User: The target is the transcription regulator PadR N-terminal domain-containing protein: MIPLARLTPATVDVLRVLLDDGASVWGMLVIKRTGRPAGSVYPILERLEGAGWVASSWEPDTDRSGPRRRLYELTGDGAQAARSAVERFDAAALAKAPKTAKRPTAAAVRLSGAEARA

The starting antibody Fv, its heavy (HC) and light (LC) chains each numbered sequentially, is: VH: EVQLVESGGGLVQPGRSLRLSCTASGFTDGLPWISWVRQAPGKGLEWVAEILVEQFEYHTEYAESVKGRFTISRDDSKSIVYLQMNSLRTEDTALYYCTRQSFYYDPDNFNVYVAMDVWGKGTTVTVSS VL: DIQMTQSPSSVSASVGDRVTITCRASQSVDDELNWYQQKPGKAPKLLIYAADTLQSGVPSRFSGSGSGTDFTLTISSLQPEDFASYFCQQSGGIRFTFGGGTKVEME

Here is the predicted structure of the unmutated complex.
Amino acid sequence: MIPLARLTPATVDVLRVLLDDGASVWGMLVIKRTGRPAGSVYPILERLEGAGWVASSWEPDTDRSGPRRRLYELTGDGAQAARSAVERFDAAALAKAPKTAKRPTAAAVRLSGAEARA
Amino acid sequence: EVQLVESGGGLVQPGRSLRLSCTASGFTDGLPWISWVRQAPGKGLEWVAEILVEQFEYHTEYAESVKGRFTISRDDSKSIVYLQMNSLRTEDTALYYCTRQSFYYDPDNFNVYVAMDVWGKGTTVTVSS
Amino acid sequence: DIQMTQSPSSVSASVGDRVTITCRASQSVDDELNWYQQKPGKAPKLLIYAADTLQSGVPSRFSGSGSGTDFTLTISSLQPEDFASYFCQQSGGIRFTFGGGTKVEME
């Protein structure tokens, strides 16, 4: 599992939803509960999965209406990391964390929906 | 290399329907995440709708101004995204752009930023009596 | 939805001038704000994402700043090709919205 040096509010919001449910969560529910766009939430979930914090699966075949849902849950290591990371993020926010440093342009890496490959 | 081409615009009467197409080419990983953005003559930009990919259940979102009247859909085998526009109103008159949503991140965190980095030339829809 | 208020609606400027455009969100969008340039008769072009990060190929005279609700696009020394309209767009909410635009025109 790959650790992170820094968390952002968007990633923390996603992690809180996954922690609160304690079980697998439908991606659309994560969007609704965070109020963040699908274009942010789904790629964050993908990156969390690639780093070993999250595992996803398709809901089993059901007789009920609608297509199968993609469900997300924290891994065992991911749950421990997420609880720790959220605690540190909350502690830093209470301490009035310093202004966010400008991101280096060279450090930003584009993920294209069509060109991204895990 | 990558290209989006809109078609299907035209002159229609209020209350009628029109379907726009966005044809994608040059994308190596298949048809990307697509938004429609419109611009009324001499006016600013208005985001209209988005559709994601199968891996994310073809998730869609709509601007409040078009919800219930417009439907975005895609046919991955043809690399085409459609915008079905029903119950057209004069205020729907605009140049309609098809756009790709692209994602950007810091390597130090999981956050992902979204922006529209590929745009077509647009197709004009005129709704007039 | 998150409303974006962009000002000014137009600015007259000369080559070499410093131009500043502001954008205000009705609620916090963190740093999830983009800037686009649109020349007459052309599609918009992405300039800046994540409030302050230049898209590849965008000249360094463009810069963005801000977080939360207040954002600024600055052109440090206006060039002839910079006469265009500029739009901010928030990507922090479920539905995207644009500012009303700022037309930068020759004085």

Advisor: Every structure and binding effect described here is computed, not measured.

User: Does editing HC tyrosine 105 to lysine enhance binding to the target?

Advisor: Yes, it is predicted to enhance binding, and this variant becomes the running best. In CDR-H3, the tyrosine rests against target Arg47 and Val109. The lysine stays against Arg47, reaches target Leu111 and forms a backbone-to-backbone hydrogen bond with Val109. Elsewhere, LC Ile94 gains a similar bond with target Gly35, while HC Asp106 loses its salt bridge to target Arg6. A slimmer, flexible side chain may let the backbones settle together.

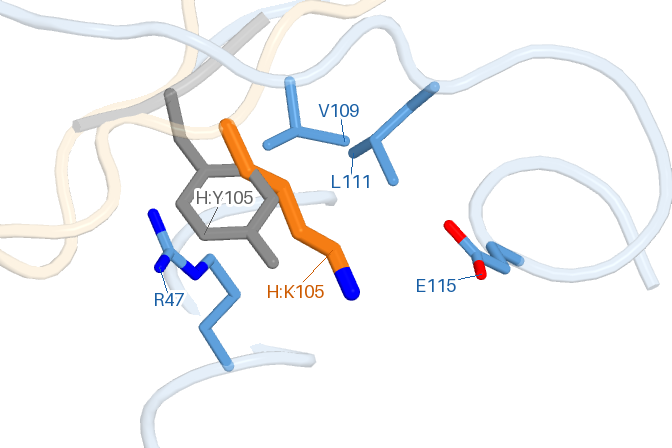
HC tyrosine 105 to lysine near target Arg47, Val109 and Leu111, with the old side chain gray, the new one orange and target residues blue. Only one of the repeated predictions is pictured each time, with dashes for its possible hydrogen bonds; the description keeps to bonds found in a majority of the models.

User: Could HC leucine 31 to isoleucine, with HC tyrosine 104 to asparagine, weaken the interaction?

Advisor: Unlikely; predicted binding stays similar, so neither edit is kept. HC position 31, in CDR-H1, has no stable contact with either side chain. In CDR-H3, asparagine gives up the tyrosine's packing against target Arg110. The antibody shifts, and HC Arg100 no longer sits near that same arginine, so less repulsion may offset the lost packing.

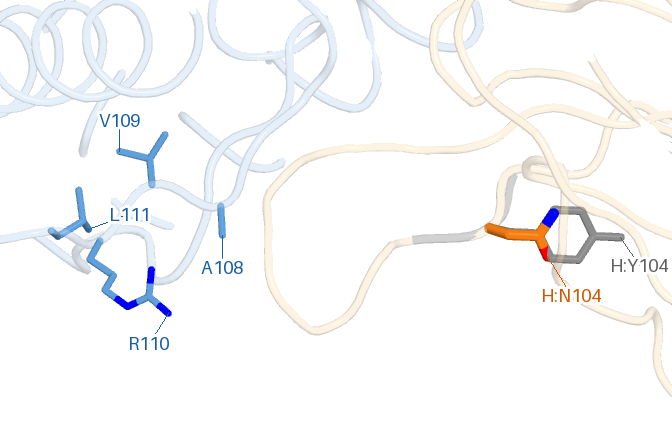
HC tyrosine 104 to asparagine, with target Val109, Arg110 and Leu111.

User: Would you expect HC glutamine 55 to lysine and HC phenylalanine 56 to tyrosine to loosen the antibody's hold?

Advisor: No, the modelled hold tightens, and both edits join the running best. These CDR-H2 neighbours face target Glu46. The lysine replaces the glutamine's hydrogen bond to it with a salt bridge, though a backbone hydrogen bond to target Arg70 goes. The tyrosine preserves ring packing against target Tyr42 and Glu46 and adds a hydrogen bond to the latter. A positive charge and a hydroxyl both suit a carboxylate, but this round cannot separate their contributions.

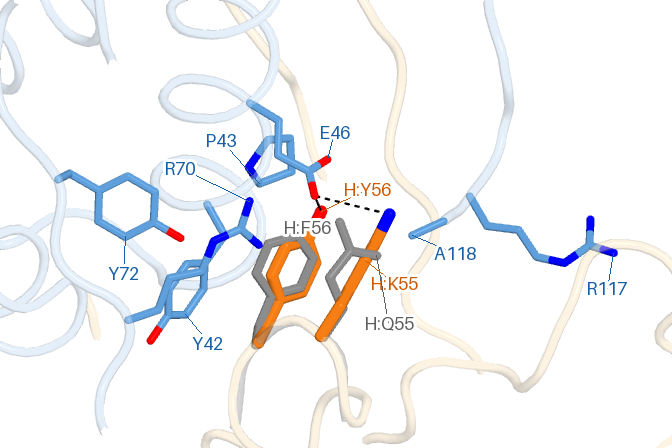
HC glutamine 55 to lysine and phenylalanine 56 to tyrosine, with target Tyr42, Glu46 and Arg70.

User: Should HC phenylalanine 103 to glutamine be avoided?

Advisor: No, it boosts predicted binding and is carried forward. This CDR-H3 phenylalanine lies against target Pro43, Arg117 and Ala118, whereas glutamine only grazes target Gly39 and Pro43. The contacts do not explain the gain, although a polar side chain may be easier to accommodate here than a hydrophobic ring.

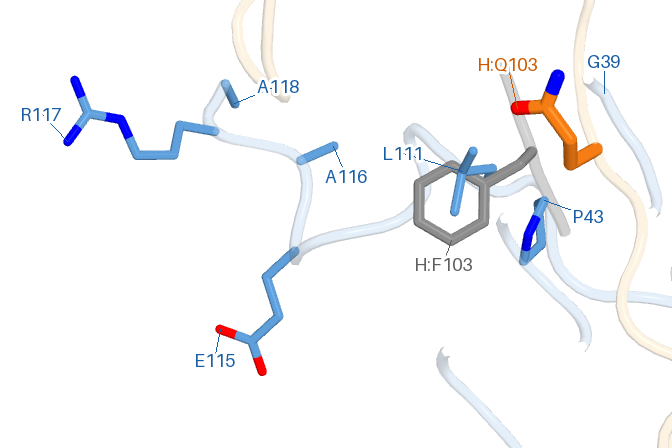
HC phenylalanine 103 to glutamine, with target Gly39, Pro43, Arg117 and Ala118.

User: In your opinion, do HC leucine 52 to tryptophan and LC aspartate 52 to tyrosine push affinity up or down?

Advisor: Neither direction, the predictions suggest, so the running best stands. In CDR-H2, tryptophan keeps the leucine's contacts with target Ala38 and Tyr42 and extends to Met28 and Ile31. In CDR-L2, tyrosine meets target Lys102 and Arg103, where the aspartate has no lasting contact. However, HC Trp33, Glu57 and His59 each lose some packing, so the larger rings may mostly redistribute contact.

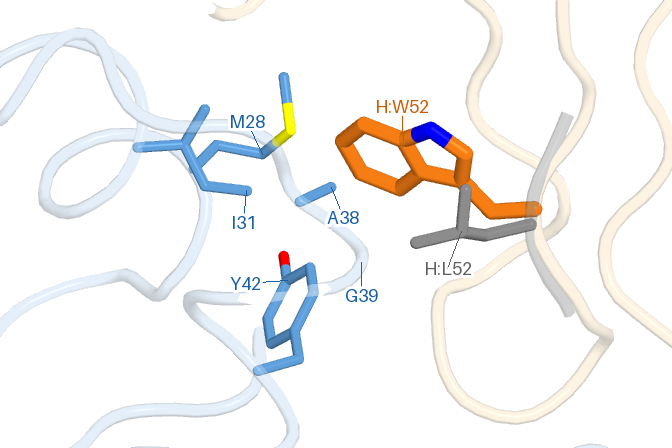
HC leucine 52 to tryptophan, with target Met28, Ile31, Ala38 and Tyr42.

User: Can HC aspartate 29 to lysine, with HC lysine 105 to tryptophan, be regarded as beneficial for engaging the target?

Advisor: No, the pair is predicted to be detrimental and is dropped. The CDR-H1 charge reversal removes a contact with target Ser112. Tryptophan retains the contact with target Arg47 and adds Leu111 and Ser112. An extra positive charge may be unwelcome near the target's arginine-rich tail, or a bulky ring may again suit HC position 105 poorly; either edit could be responsible.

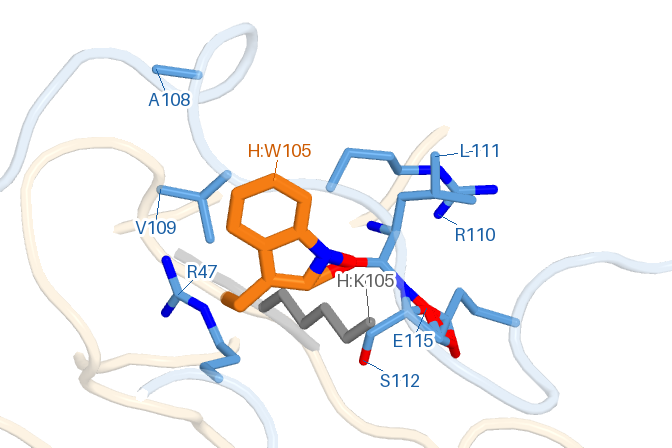
HC lysine 105 to tryptophan, with target Arg47, Leu111 and Ser112.

User: Does the variant with HC tyrosine 56 to histidine and HC arginine 100 to serine enhance binding?

Advisor: No, it reduces computed binding, and neither edit stays. Histidine still touches target Tyr42 and hydrogen-bonds to Glu46, while serine, in CDR-H3, removes a positive charge near target Arg110. Both look harmless locally. Further along the loop, though, HC Phe110 loses its backbone hydrogen bond to target Arg47, and HC Val112 leaves target Ile44. Perhaps the arginine helps shape CDR-H3, but the histidine could also be at fault.

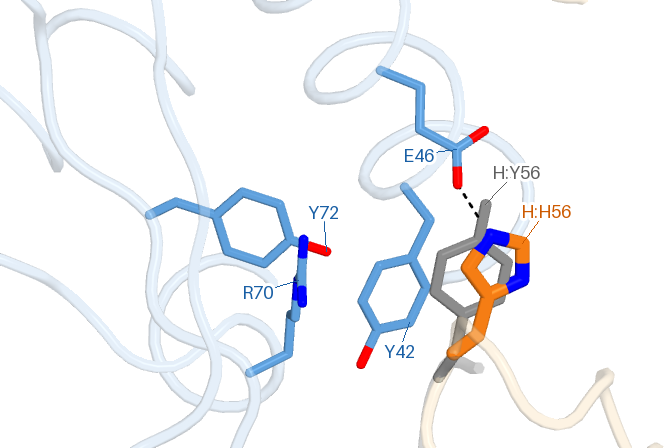
HC tyrosine 56 to histidine, with target Tyr42 and Glu46.

User: Could LC glycine 92 to proline and LC glycine 93 to serine weaken the interaction?

Advisor: Unlikely; it is expected to stay similar, and the running best keeps its glycines. These CDR-L3 positions only brush the target loop from Gly35 to Pro37, before and after. Both replacements restrict the backbone more than glycine does, which this spot appears to tolerate.

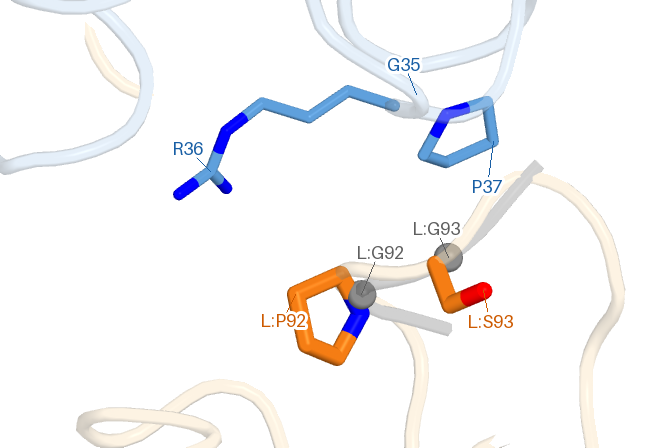
LC glycine 92 to proline and glycine 93 to serine, with target Gly35, Arg36 and Pro37.

User: Would you expect HC lysine 105 to glutamine to loosen the hold?

Advisor: No, the predicted hold is essentially unchanged, and lysine stays. Both side chains lie against target Arg47. Since neutral glutamine does about as well, the first round's gain probably owes more to replacing the ring with a flexible polar chain than to adding a charge.

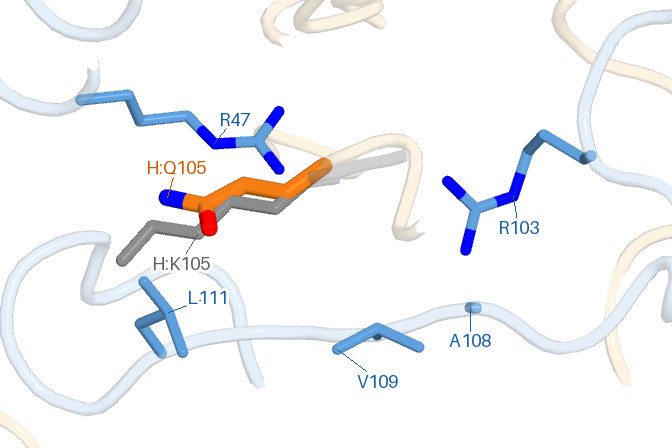
HC lysine 105 to glutamine, with target Arg47, Val109 and Leu111.

User: Should HC glutamate 50 to phenylalanine, with HC asparagine 109 to aspartate, be avoided?

Advisor: Not necessarily; the pair is computed to be neutral, though it is not adopted. In CDR-H2, phenylalanine firms up a faint contact with target Ala38. In CDR-H3, aspartate keeps the asparagine's contacts and adds hydrogen bonds to target Thr8 and Thr11, whose hydroxyls suit a carboxylate. But the antibody repositions and loses packing at target Pro37, Ile44 and Arg69, which may cancel those gains.

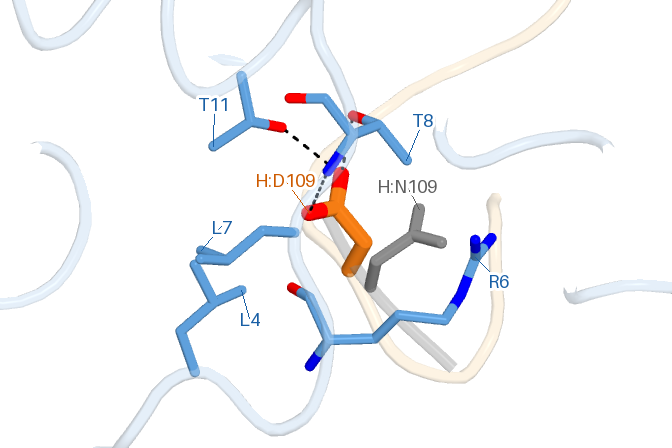
HC asparagine 109 to aspartate near target Leu7, Thr8 and Thr11, with the old binder overlaid on the new pose.

User: What is your view on HC tyrosine 56 to isoleucine: does affinity go up or down?

Advisor: Down, by prediction, so tyrosine remains. Isoleucine still touches target Tyr42 but has no polar group to hydrogen-bond with target Glu46. Nearby HC Leu52 also loses contact with Tyr42. This lone edit suggests that the tyrosine's hydroxyl, its flat ring or both matter here.

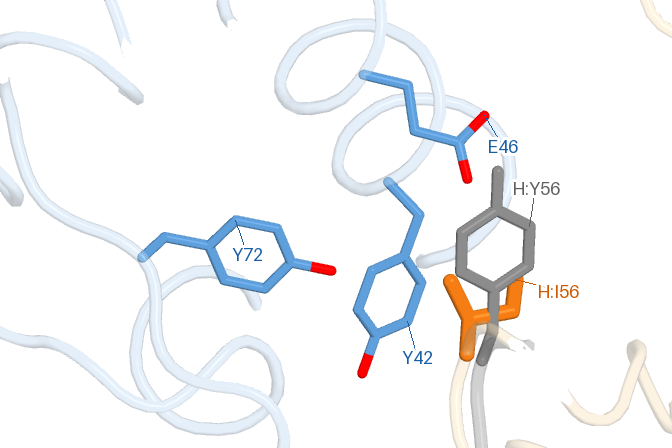
HC tyrosine 56 to isoleucine near target Tyr42 and Glu46, with the old binder overlaid on the new pose.

User: Can HC phenylalanine 110 to methionine and LC glutamate 32 to leucine be considered beneficial?

Advisor: No, they are detrimental to modelled binding and are set aside. The CDR-H3 phenylalanine nestles among target Leu7, Thr11, Arg47, Leu48, Ala51 and Trp53. Methionine reaches target Leu4, Thr11 and Arg47 but misses the rest of this largely hydrophobic pocket. In CDR-L1, leucine forfeits the glutamate's salt bridge to target Arg36. Either loss could explain the decline.

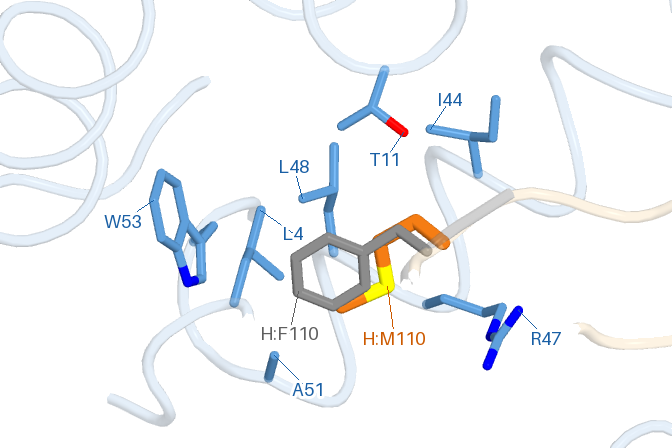
HC phenylalanine 110 to methionine, with target Thr11, Arg47, Leu48, Ala51 and Trp53.

User: Does combining HC phenylalanine 110 to tyrosine with HC valine 112 to leucine enhance binding?

Advisor: No, predicted binding falls, and the running best is unchanged. Tyrosine contacts only target Leu4 and Arg47. Leucine, also in CDR-H3, still meets target Pro43 but loses the valine's contact with Ile44 and backbone hydrogen bond to Ser40. The antibody moves, and HC Glu57 loses its hydrogen bond to target Trp26. Burying a hydroxyl may be costly, or the longer leucine may crowd the target helix.

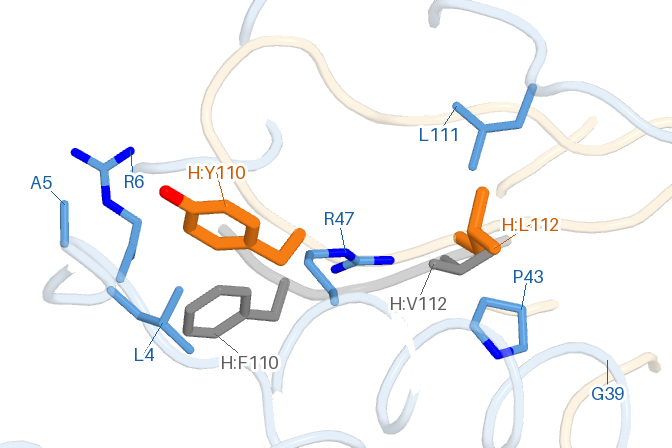
HC phenylalanine 110 to tyrosine and valine 112 to leucine, with target Leu4, Pro43 and Arg47.

User: Could HC tryptophan 33 to phenylalanine and HC asparagine 109 to serine weaken the interaction?

Advisor: Unlikely; they are predicted to strengthen it, and both enter the running best. The smaller CDR-H1 ring stays on target Gly39 but leaves Pro43. Serine trades the asparagine's contact with target Thr8 for Arg6, keeping the backbone hydrogen bond to Arg47. Target Arg6 also gains a salt bridge with HC Asp106 and a backbone hydrogen bond with HC Asp108, while HC Lys55 bonds to target Arg70. LC Glu32 loses its salt bridge. Smaller side chains may let the loops seat better, though neither edit can take the credit alone.

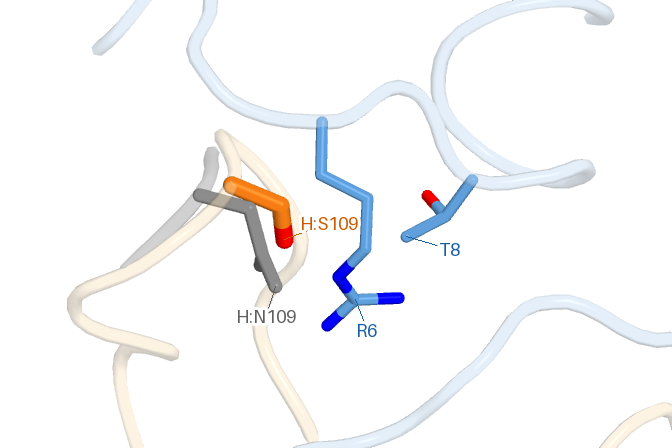
HC asparagine 109 to serine, with target Arg6 and Thr8.

User: Would you expect HC serine 102 to isoleucine and LC tyrosine 49 to methionine to loosen the hold?

Advisor: No, the computed hold is about the same, and neither is retained. The CDR-H3 serine only skims target Ser112 and Gly113, and isoleucine makes no persistent contact. Nor does either residue at the LC framework position. The pose adjusts and LC Glu32 regains its bridge to target Arg36, with no evident net benefit.

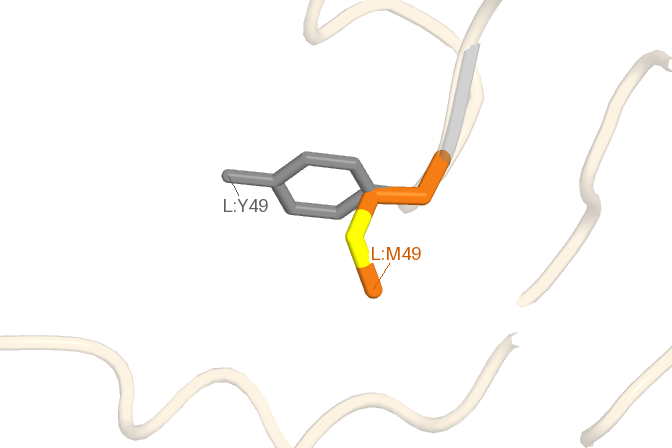
LC tyrosine 49 to methionine, with the old binder overlaid on the new pose and no target residue near enough to draw.

User: Should HC phenylalanine 33 to aspartate, with LC glycine 93 to serine, be avoided?

Advisor: Not necessarily; the predicted effect is neutral, so the running best stands. Aspartate loses the ring's contact with target Gly39, while serine, like glycine, lightly touches target Gly35 to Pro37. As the antibody shifts, HC Tyr56 and Gln103 pick up target Pro43, possibly compensating. A ring at HC position 33 seems dispensable.

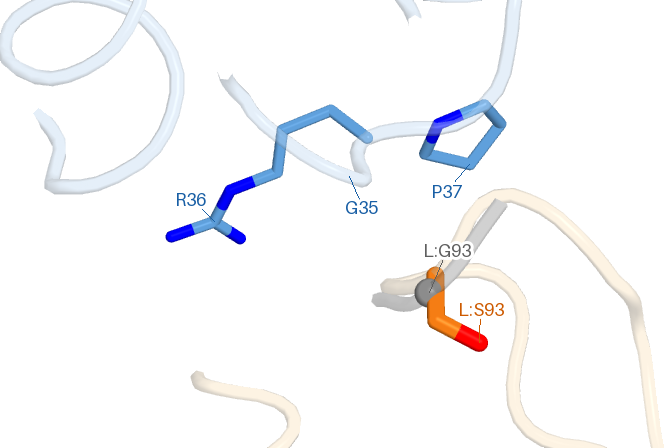
LC glycine 93 to serine, with target Gly35, Arg36 and Pro37.

User: Do you think HC glutamine 103 to arginine, with LC glycine 93 to serine, pushes affinity up or down?

Advisor: Neither way, according to the predictions, and the pair is not kept. Glutamine touches target Ala116 in the running best; arginine instead lies against target Pro43 and Leu111, bonding backbone to backbone with the latter. The serine remains peripheral. HC Lys55 loses its bond to target Arg70 and HC Val112 its contact with target Ile44, perhaps evening things out.

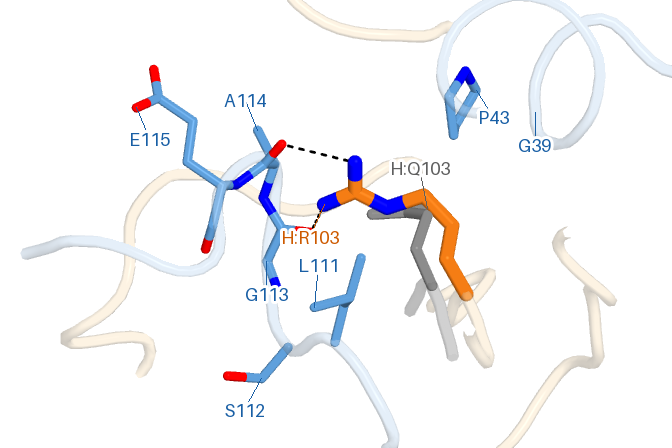
HC glutamine 103 to arginine, with target Pro43 and Leu111.

User: Which design ranks highest overall?

Advisor: The round 14 variant, whose predicted binding is far better than the start's, with a confidently modelled interface. It carries HC Phe33, Lys55, Tyr56, Gln103, Lys105 and Ser109, with the LC unchanged: VH: EVQLVESGGGLVQPGRSLRLSCTASGFTDGLPFISWVRQAPGKGLEWVAEILVEKYEYHTEYAESVKGRFTISRDDSKSIVYLQMNSLRTEDTALYYCTRQSQYKDPDSFNVYVAMDVWGKGTTVTVSS VL: DIQMTQSPSSVSASVGDRVTITCRASQSVDDELNWYQQKPGKAPKLLIYAADTLQSGVPSRFSGSGSGTDFTLTISSLQPEDFASYFCQQSGGIRFTFGGGTKVEME

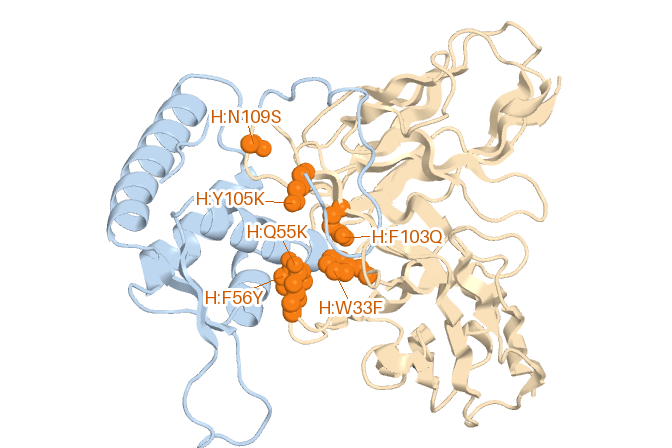
The final complex, with the target pale blue, the binder pale orange and side chains that differ from the start as orange spheres.

User: What does this target want from a binder?

Advisor: The predictions favor gripping the target helix around Tyr42 to Arg47 with two HC loops. In CDR-H2, that means a positive charge at 55 and a hydrogen-bonding aromatic at 56, facing target Glu46 and Tyr42, with HC Glu57 bonding to target Trp26. In CDR-H3, it means a nonpolar ring at 110 beside target Leu48 and Trp53, compact valine at 112, and backbone hydrogen bonds to target Arg47. Around this core, HC Asp106, LC Asp30 and LC Asp52 pair with target Arg6, Arg36 and Lys102, respectively.

They also favor flexible polar side chains over aromatic rings at HC 103 and 105, and the smaller pairing of HC Phe33 and Ser109. They disfavor isoleucine at HC 56 and, on the evidence of paired edits only, replacing HC Phe110. Extra bulk or hydrogen bonds bring no predicted gain in the variants where existing contacts give way.